User: What surface of the target does this nanobody cover? The target is the S1 motif domain of ribosomal protein bS1c from Porphyra purpurea.

Target: DSLLDVRIKGFNKGGMIVNLEGISGFVPNSHLNNFSKNTSSTNKFIKLKLLNVEEKSNNLILSHR

Starting binder: QVQLQESGGGLVQPGGSLRLSCAASGSISSIYFEGWYRQVPGKERELVATINHNGKPLFADSARGRFTISRGNAKNTVYLQMNNLKPEDTAVYYCWSLREHYTPTHTWGQGTQVTVSS

The two are predicted to dock like this:
């Protein structure tokens, strides 16, 4: 019940790129647990926990843990 | 529990202006983001403008330069000033916020219609 539904936008070397209602977010690799990275996940929704908001960038930092 | 109520929508001629207000009520909580979205029937709801805790805005390309977003002094109200309105701005406008209330939670208002027509 503390999870947000966010849209998967893609992946980079450091983790997964996501979007919550137009606001960019990121899940570091260490917080992806055993999530399988593949392009078929793009644009699907995933439930993630909000960890922090980076002040300078307005990026959400989230966890699949 | 926070509830959001929009006001200020209506019918306006092309080139005109409207100011939308979003009043927050219920349990007051810390804000991460708040702002405005719009939806045309048959399309996905889209971001128009948001403002973070520190007052830093984010605008969609369609809004940049024409719209401004601001927060009231008491943090209970967020405003969207819409200038130089165009027919393609016609939509239902929704207030939205992401807040810390026991846990991070986001909430939508019920929407206010903006119609730009001659």
């Amino acid at each position: 019940d503390s999870l947000l539904d966010v849209r998967i936008k893609g992946f980079n070397k450091g983790g997964m790129i996501v979007n919550l209602e137009g606001i960019s977010g990121f899940v570091p690799n260490s917080h992806l647990n055993n999530f399988s990275k593949n392009t078929s996940s793009t644009n699907k929704f995933i439930k993630l926990k909000l960890l922090n908001v980076e002040e300078k960038s307005n990026n959400l930092i989230l966890s699949h843990r | 529990q926070v509830q959001l109520q929009e006001s200020g929508g209506g019918l306006v001629q092309p080139g005109g202006s409207l100011r939308l207000s979003c009043a927050a009520s219920g349990s007051i909580s810390s804000i991460y983001f708040e702002g405005w979205y719009r939806q045309v029937p048959g399309k996905e709801r889209e971001l128009v403008a948001t403002i973070n805790h520190n007052g830093k805005p984010l605008f969609a390309d369609s809004a940049r330069g024409r719209f401004t977003i601001s927060r009231g002094n008491a943090k209970n109200t967020v405003y969207l000033q819409m200038n130089n309105l165009k027919p393609e701005d016609t939509a239902v406008y929704y207030c939205w916020s992401l807040r810390e209330h026991y846990t991070p939670t986001h909430t939508w208002g019920q929407g206010t219609q903006v119609t730009v027509s001659s």

Reply: It covers a hydrophobic patch formed by the target's Leu4, Leu20, Ile23, Leu50, Val53 and Leu60, bordered by polar Ser2, Glu21, Glu55 and Asn58. All structures and outcomes here are computer predictions, not measurements. Numbering is sequential along each chain, and each variant is compared with the parent, the best binder so far.

User: The binder's Tyr32, in CDR1, rests on target Leu50 and Val53. Should Tyr32Arg bind worse than the parent?

Reply: Yes, it is predicted to bind worse. Arginine keeps Val53 but loses Leu50, probably because a flexible, charged chain covers this greasy spot less well than a ring.

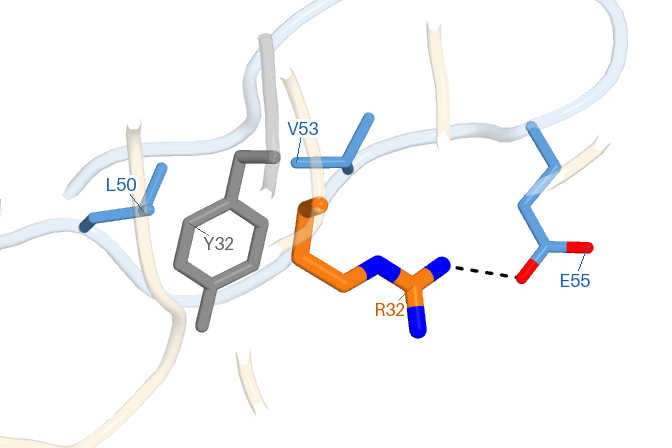
Tyr32Arg near target Leu50, Val53 and Glu55, with the old side chain gray, the new one orange and target residues blue. The close-ups each come from a single predicted structure, whose polar contacts are dashed; the discussion ignores those that don't recur across predictions.

User: Phe33 lies against target Ile23, Val53, Asn58 and Leu60. In CDR2, Asn54 hydrogen-bonds to target Glu55 and Lys56 to the backbone of target Lys56, while CDR3's Thr103 touches target Ser2. How would Phe33Gln+Asn54His+Lys56Asn+Thr103Gly change the interaction?

Reply: It is predicted to strengthen it, so this variant becomes the parent. Gln33 hydrogen-bonds to target Asn58, His54 leans on target Glu55, Asn56 bonds to both, and Gly103 only grazes Ser2. The richer polar network may help, but no single change can be credited.

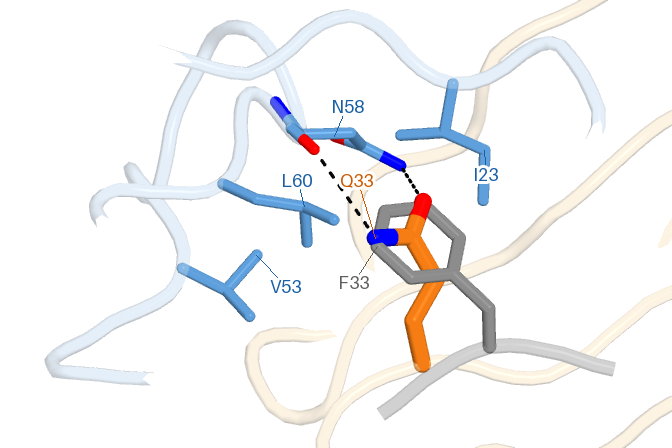
Phe33Gln among target Ile23, Val53, Asn58 and Leu60.

User: Thr50 in CDR2 touches target Ile23. Does Thr50Leu tighten or loosen the modelled complex?

Reply: Neither, it is about the same, and Thr50 stays. Leucine touches the same residue, so its extra bulk apparently adds little.

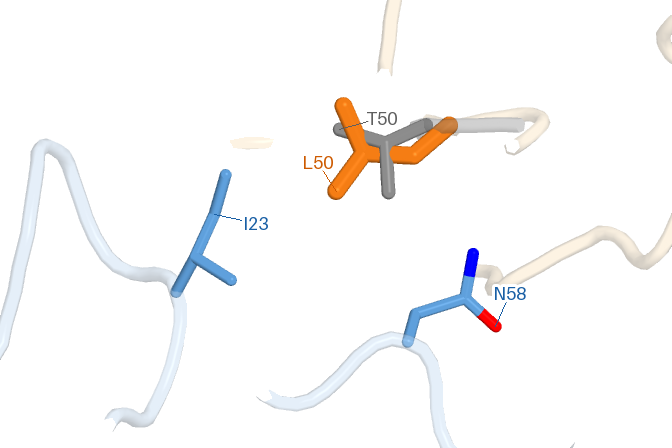
Thr50Leu beside target Ile23 and Asn58.

User: Tyr32 covers target Leu50 and Val53, Glu34 has no lasting contact, and His54 meets target Glu55. Pro104 sits on target Leu4 and Leu50, its backbone bonded to Ser2. What is the expected effect of Tyr32Asp+Glu34Thr+His54Asn+Pro104Gly?

Reply: It is expected to diminish binding greatly. Asp32 keeps only Val53 and Gly104 skims the surface, while Asn54 bonds to Glu55 and Thr34 stays uninvolved. Removing two rings from around target Leu50 is a plausible cause, though the changes are not separated.

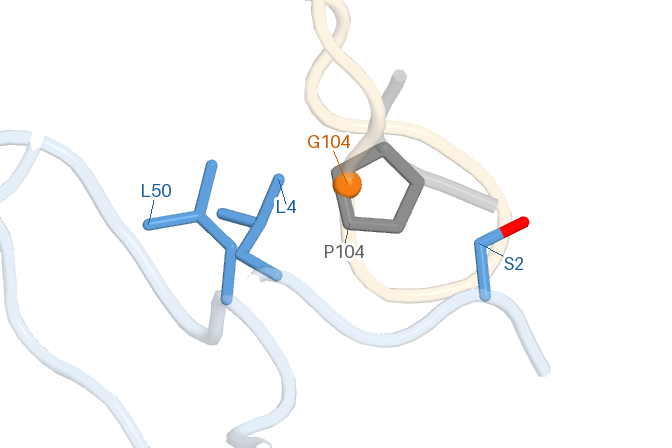
Pro104Gly near target Ser2, Leu4 and Leu50.

User: Asn52 in CDR2 hydrogen-bonds to target Asn58 and the backbone of Glu54 and Glu55. After Asn52His, does the binder attach better?

Reply: No, it is predicted to attach less well. Histidine trades those bonds for one to the backbone of target Val53, and the binder's Gln33 loses a bond to Asn58. The ring seems to fit this network less well than the small amide.

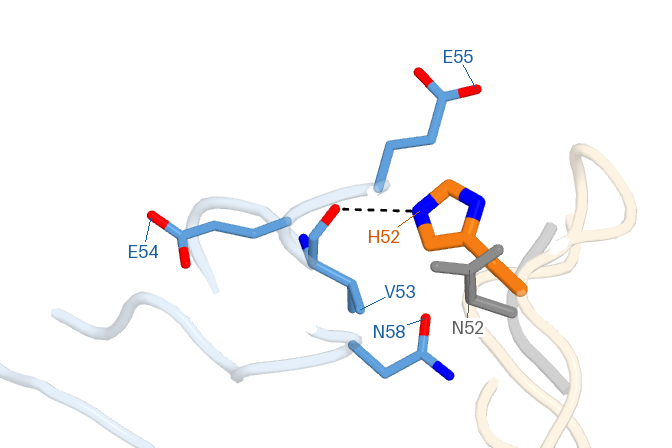
Asn52His beside target Val53, Glu54, Glu55 and Asn58.

User: Asn56 bonds to target Glu55 and Asn58, and the binder's Leu58 touches that same asparagine. In CDR3, Leu98 contacts target Leu4, and Tyr102 pairs backbones with target Ser2. Is binding preserved in Asn56Thr+Leu58Gln+Leu98Pro+Tyr102Phe?

Reply: No, predicted binding is sharply reduced, and no reliable arrangement of the complex emerges. Proline might distort CDR3, but any of the changes could contribute.

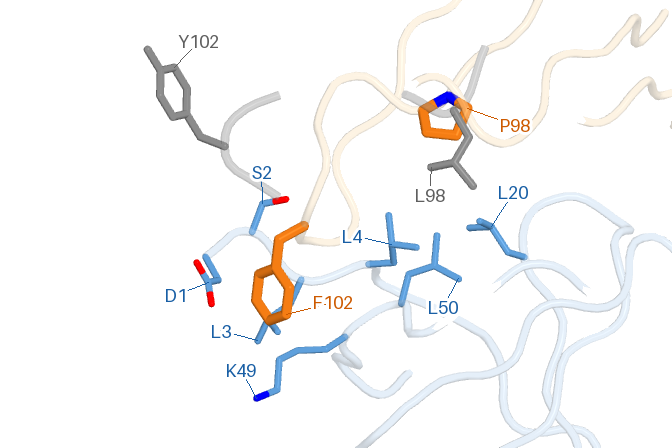
Leu98Pro and Tyr102Phe, overlaid on the parent's pose, near target Ser2, Leu4, Leu20 and Leu50.

User: Asn52 bonds to target Glu54, Glu55 and Asn58, Pro57 brushes Asn58, and Leu98 and Tyr102 meet target Leu4 and Ser2. Should Asn52Lys+Pro57Ile+Leu98Asn+Tyr102Leu bind worse?

Reply: Yes, far worse in the prediction, with the binder's placement uncertain. Replacing the amide at 52 and making 98 polar are both suspects, but neither is isolated.

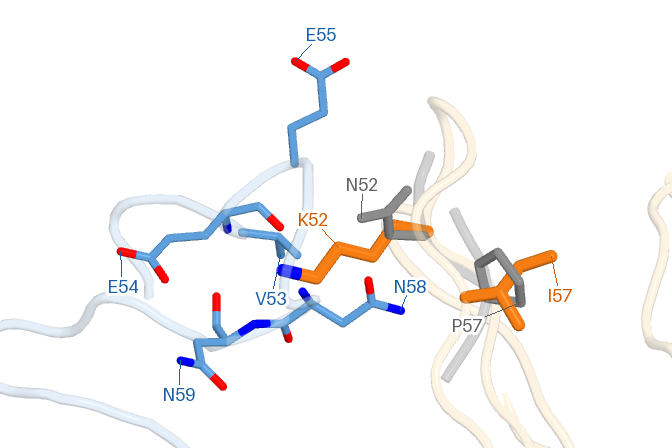
Asn52Lys and Pro57Ile, overlaid on the parent's pose, near target Val53, Glu54, Glu55 and Asn58.

User: Trp96 in CDR3 lies on target Leu20 and Ile23. How would Trp96Asp change the interaction?

Reply: It would weaken it drastically in the model, which finds no convincing docking. Aspartate likely leaves those hydrophobic residues uncovered and brings a negative charge near target Glu21.

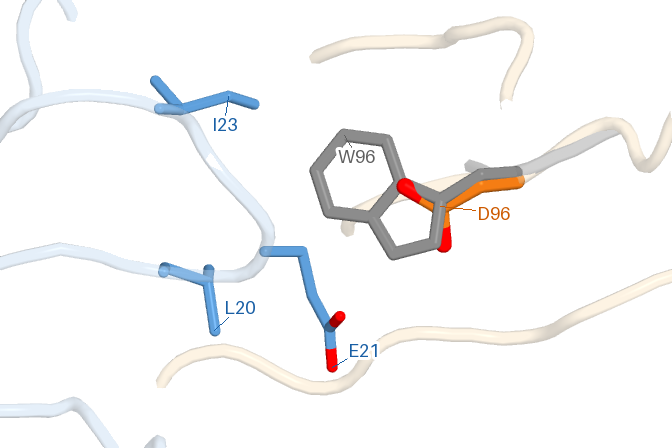
Trp96Asp, overlaid on the parent's pose, beside target Leu20, Glu21 and Ile23.

User: Back at Asn52, which links target Asn58 and the Glu54–Glu55 backbone, does Asn52Arg tighten or loosen the complex?

Reply: It loosens the modelled complex severely, leaving no trustworthy contacts to inspect. Despite the nearby glutamates, a positive charge doesn't pay. As with histidine, the site probably needs asparagine's size and bonding geometry.

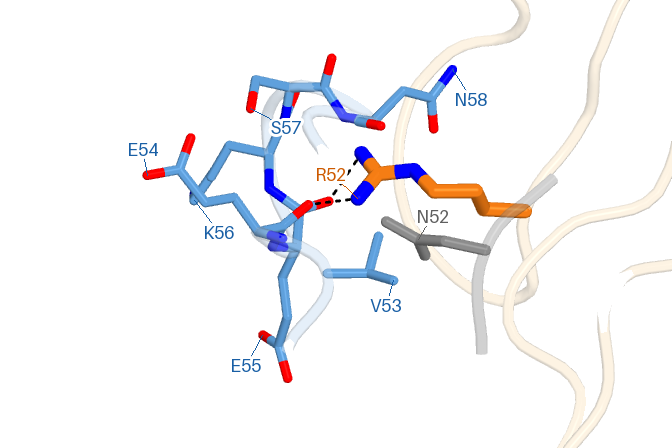
Asn52Arg beside the target stretch from Val53 to Asn58.

User: His106 in CDR3 touches target Glu21. What is the expected effect of His106Trp?

Reply: It is expected to diminish binding. Tryptophan also reaches target Leu20 and Ile23, but the binder's Trp108 loses Glu21. The larger ring may crowd its neighbours.

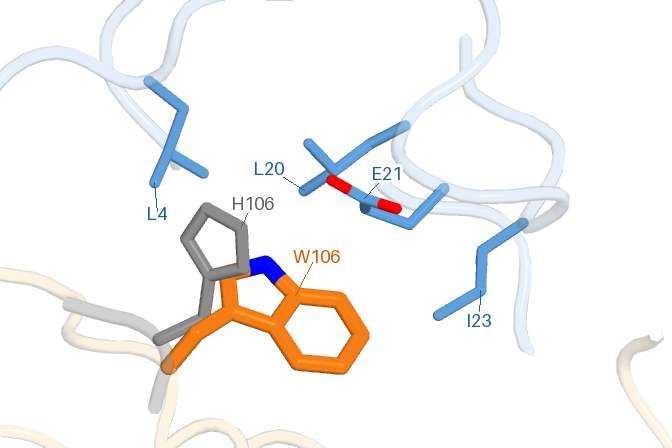
His106Trp near target Leu4, Leu20, Glu21 and Ile23.

User: The binder's Leu58 rests against target Asn58. Does Leu58Thr attach better?

Reply: Yes, it is predicted to attach better and becomes the parent. Threonine touches target Ser57 as well as Asn58. A smaller, polar side chain plausibly suits this polar edge.

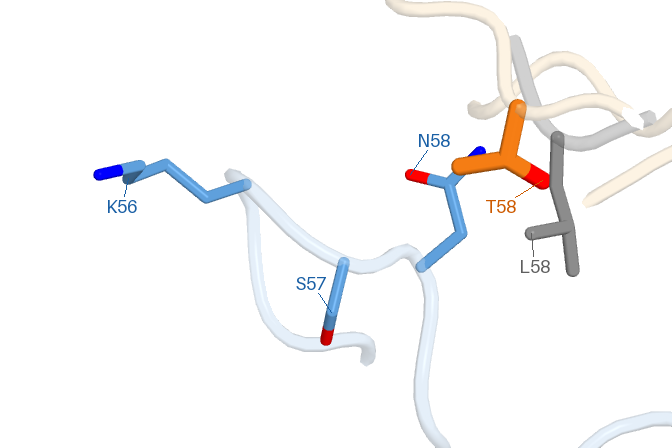
Leu58Thr beside target Lys56, Ser57 and Asn58.

User: His106 still touches target Glu21. Is binding preserved with His106Tyr?

Reply: No, the prediction is reduced binding. Tyrosine hydrogen-bonds to Glu21 and reaches target Leu4 and Leu20, but the binder's Thr50, Asn56 and Leu98 lose contacts with target Ile23, Asn58 and Leu4, respectively. Again, a bigger ring seems to gain contacts at other residues' expense.

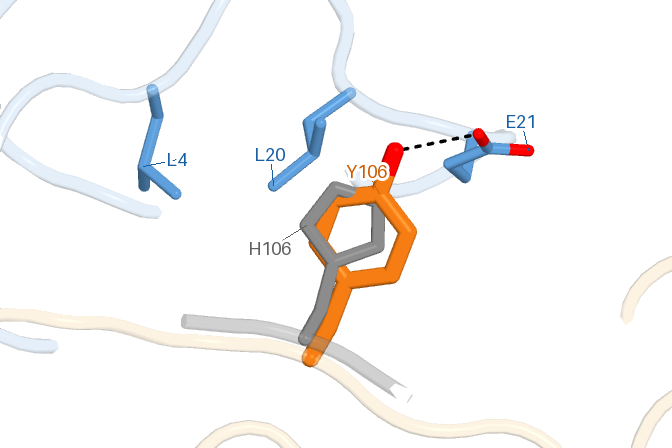
His106Tyr near target Leu4, Leu20 and Glu21.

User: Tyr32 touches target Leu50, Gln33 bonds to target Asn58, Thr58 meets target Ser57 and Asn58, and Tyr102 pairs with target Ser2. Should Tyr32Asp+Gln33Tyr+Thr58Ile+Tyr102Asp bind worse?

Reply: Yes, predicted binding is much worse, without a dependable binding position. Added negative charge beside the hydrophobic patch and bulk at 33 could both matter.

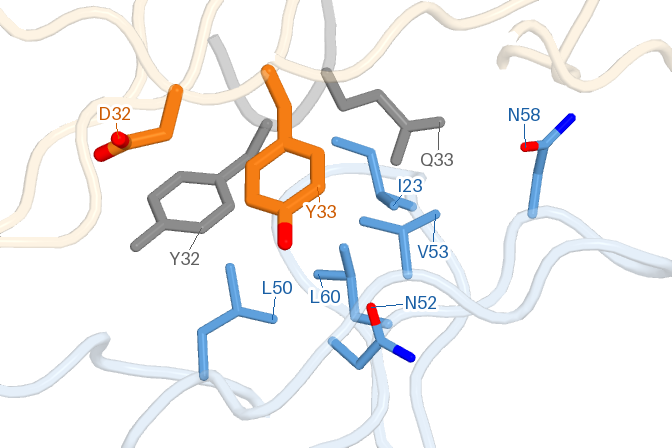
Gln33Tyr and Tyr32Asp near target Ile23, Leu50, Val53, Asn58 and Leu60.

User: Gln33 hydrogen-bonds to both the side chain and backbone of target Asn58. How would Gln33Val change the interaction?

Reply: It is predicted to strengthen it, making this the parent. Valine only lightly touches target Ile23, Asn58 and Leu60, and the binder's Asn56 loses a bond to Asn58. However, Tyr32 regains target Val53 and Trp96 regains target Glu21. Valine's own contacts don't explain the gain; perhaps its small size lets its neighbours settle closer.

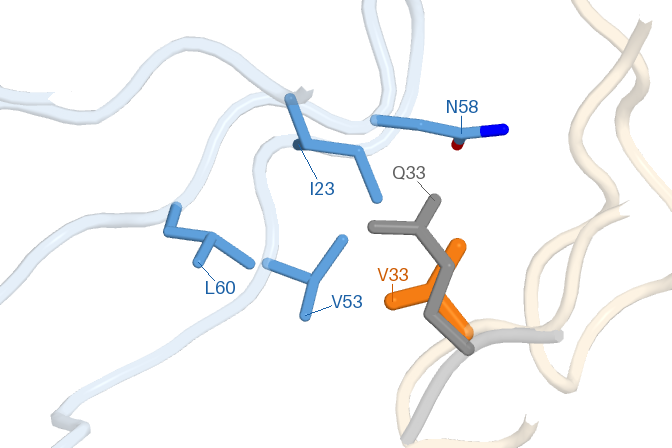
Gln33Val among target Ile23, Val53, Asn58 and Leu60.

User: Trp96 now spans target Leu20, Glu21 and Ile23. Does Trp96His tighten or loosen the complex?

Reply: It loosens the predicted complex greatly. Histidine scarcely reaches Ile23, and the binder's Thr50 loses that contact. Together with the aspartate result, this suggests the position needs a broad hydrophobic surface.

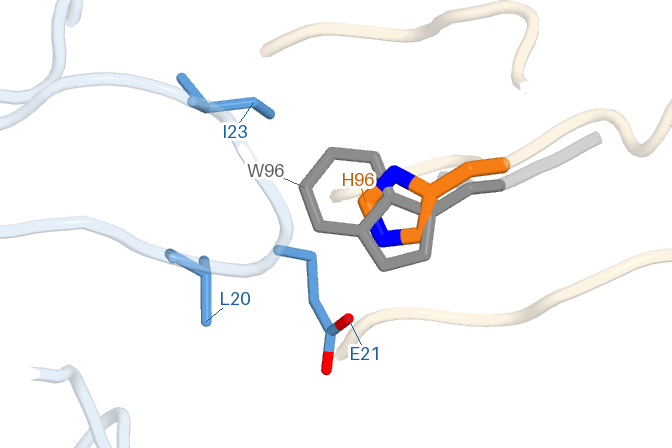
Trp96His beside target Leu20, Glu21 and Ile23.

User: Tyr32 covers target Leu50 and Val53, Val33 grazes target Ile23, Asn58 and Leu60, His54 bonds to target Glu55, and Leu98 touches target Leu4. What is the expected effect of Tyr32Asp+Val33Tyr+His54Asn+Leu98Phe?

Reply: It is expected to diminish binding heavily, and the model cannot place the binder with confidence. Every variant carrying Tyr32Asp fares badly, but always alongside other changes, so its share is unknown.

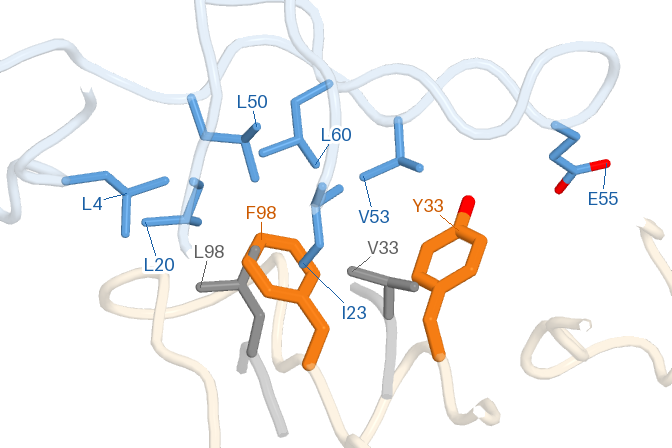
Leu98Phe and Val33Tyr near target Leu4, Leu20, Ile23, Leu50, Val53 and Leu60.

User: Which design is best overall?

Reply: The one carrying Phe33Val+Asn54His+Lys56Asn+Leu58Thr+Thr103Gly. It is predicted to bind far better than the starting binder, with a confidently modelled interface.

Final binder: QVQLQESGGGLVQPGGSLRLSCAASGSISSIYVEGWYRQVPGKERELVATINHHGNPTFADSARGRFTISRGNAKNTVYLQMNNLKPEDTAVYYCWSLREHYGPTHTWGQGTQVTVSS

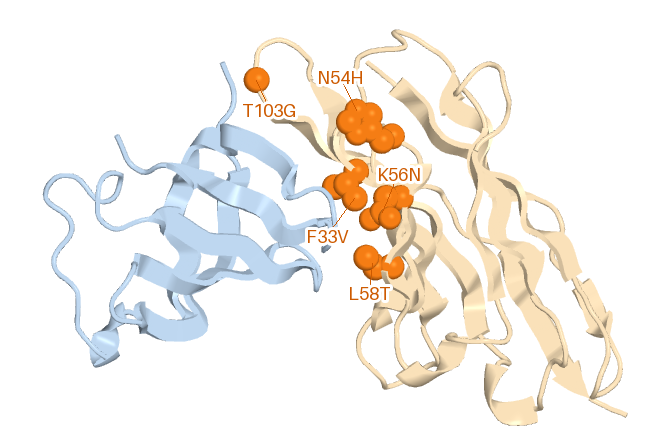
The whole final complex, with the target pale blue, the binder pale orange and side chains that differ from the start as orange spheres.

User: What does this target want from a binder?

Reply: The predictions favor hydrophobic cover for its central patch: the binder's large Trp96 over target Leu20 and Ile23, and aromatic Tyr32 over Leu50 and Val53. Leu98 and Pro104 cover target Leu4, though neither is changed alone.

Along the target's polar stretch from Glu55 to Asn58, they favor compact polar residues, especially the binder's Asn52 and Thr58. His54 and Asn56 also bond there, but their individual value is unresolved. At binder position 33, small valine is preferred to glutamine, while 50 tolerates threonine or leucine.

They argue against small polar or charged replacements for Trp96, arginine at 32, larger residues at 52 and bigger rings at 106. Extra contacts from one side chain are no predicted gain when other binder residues lose theirs.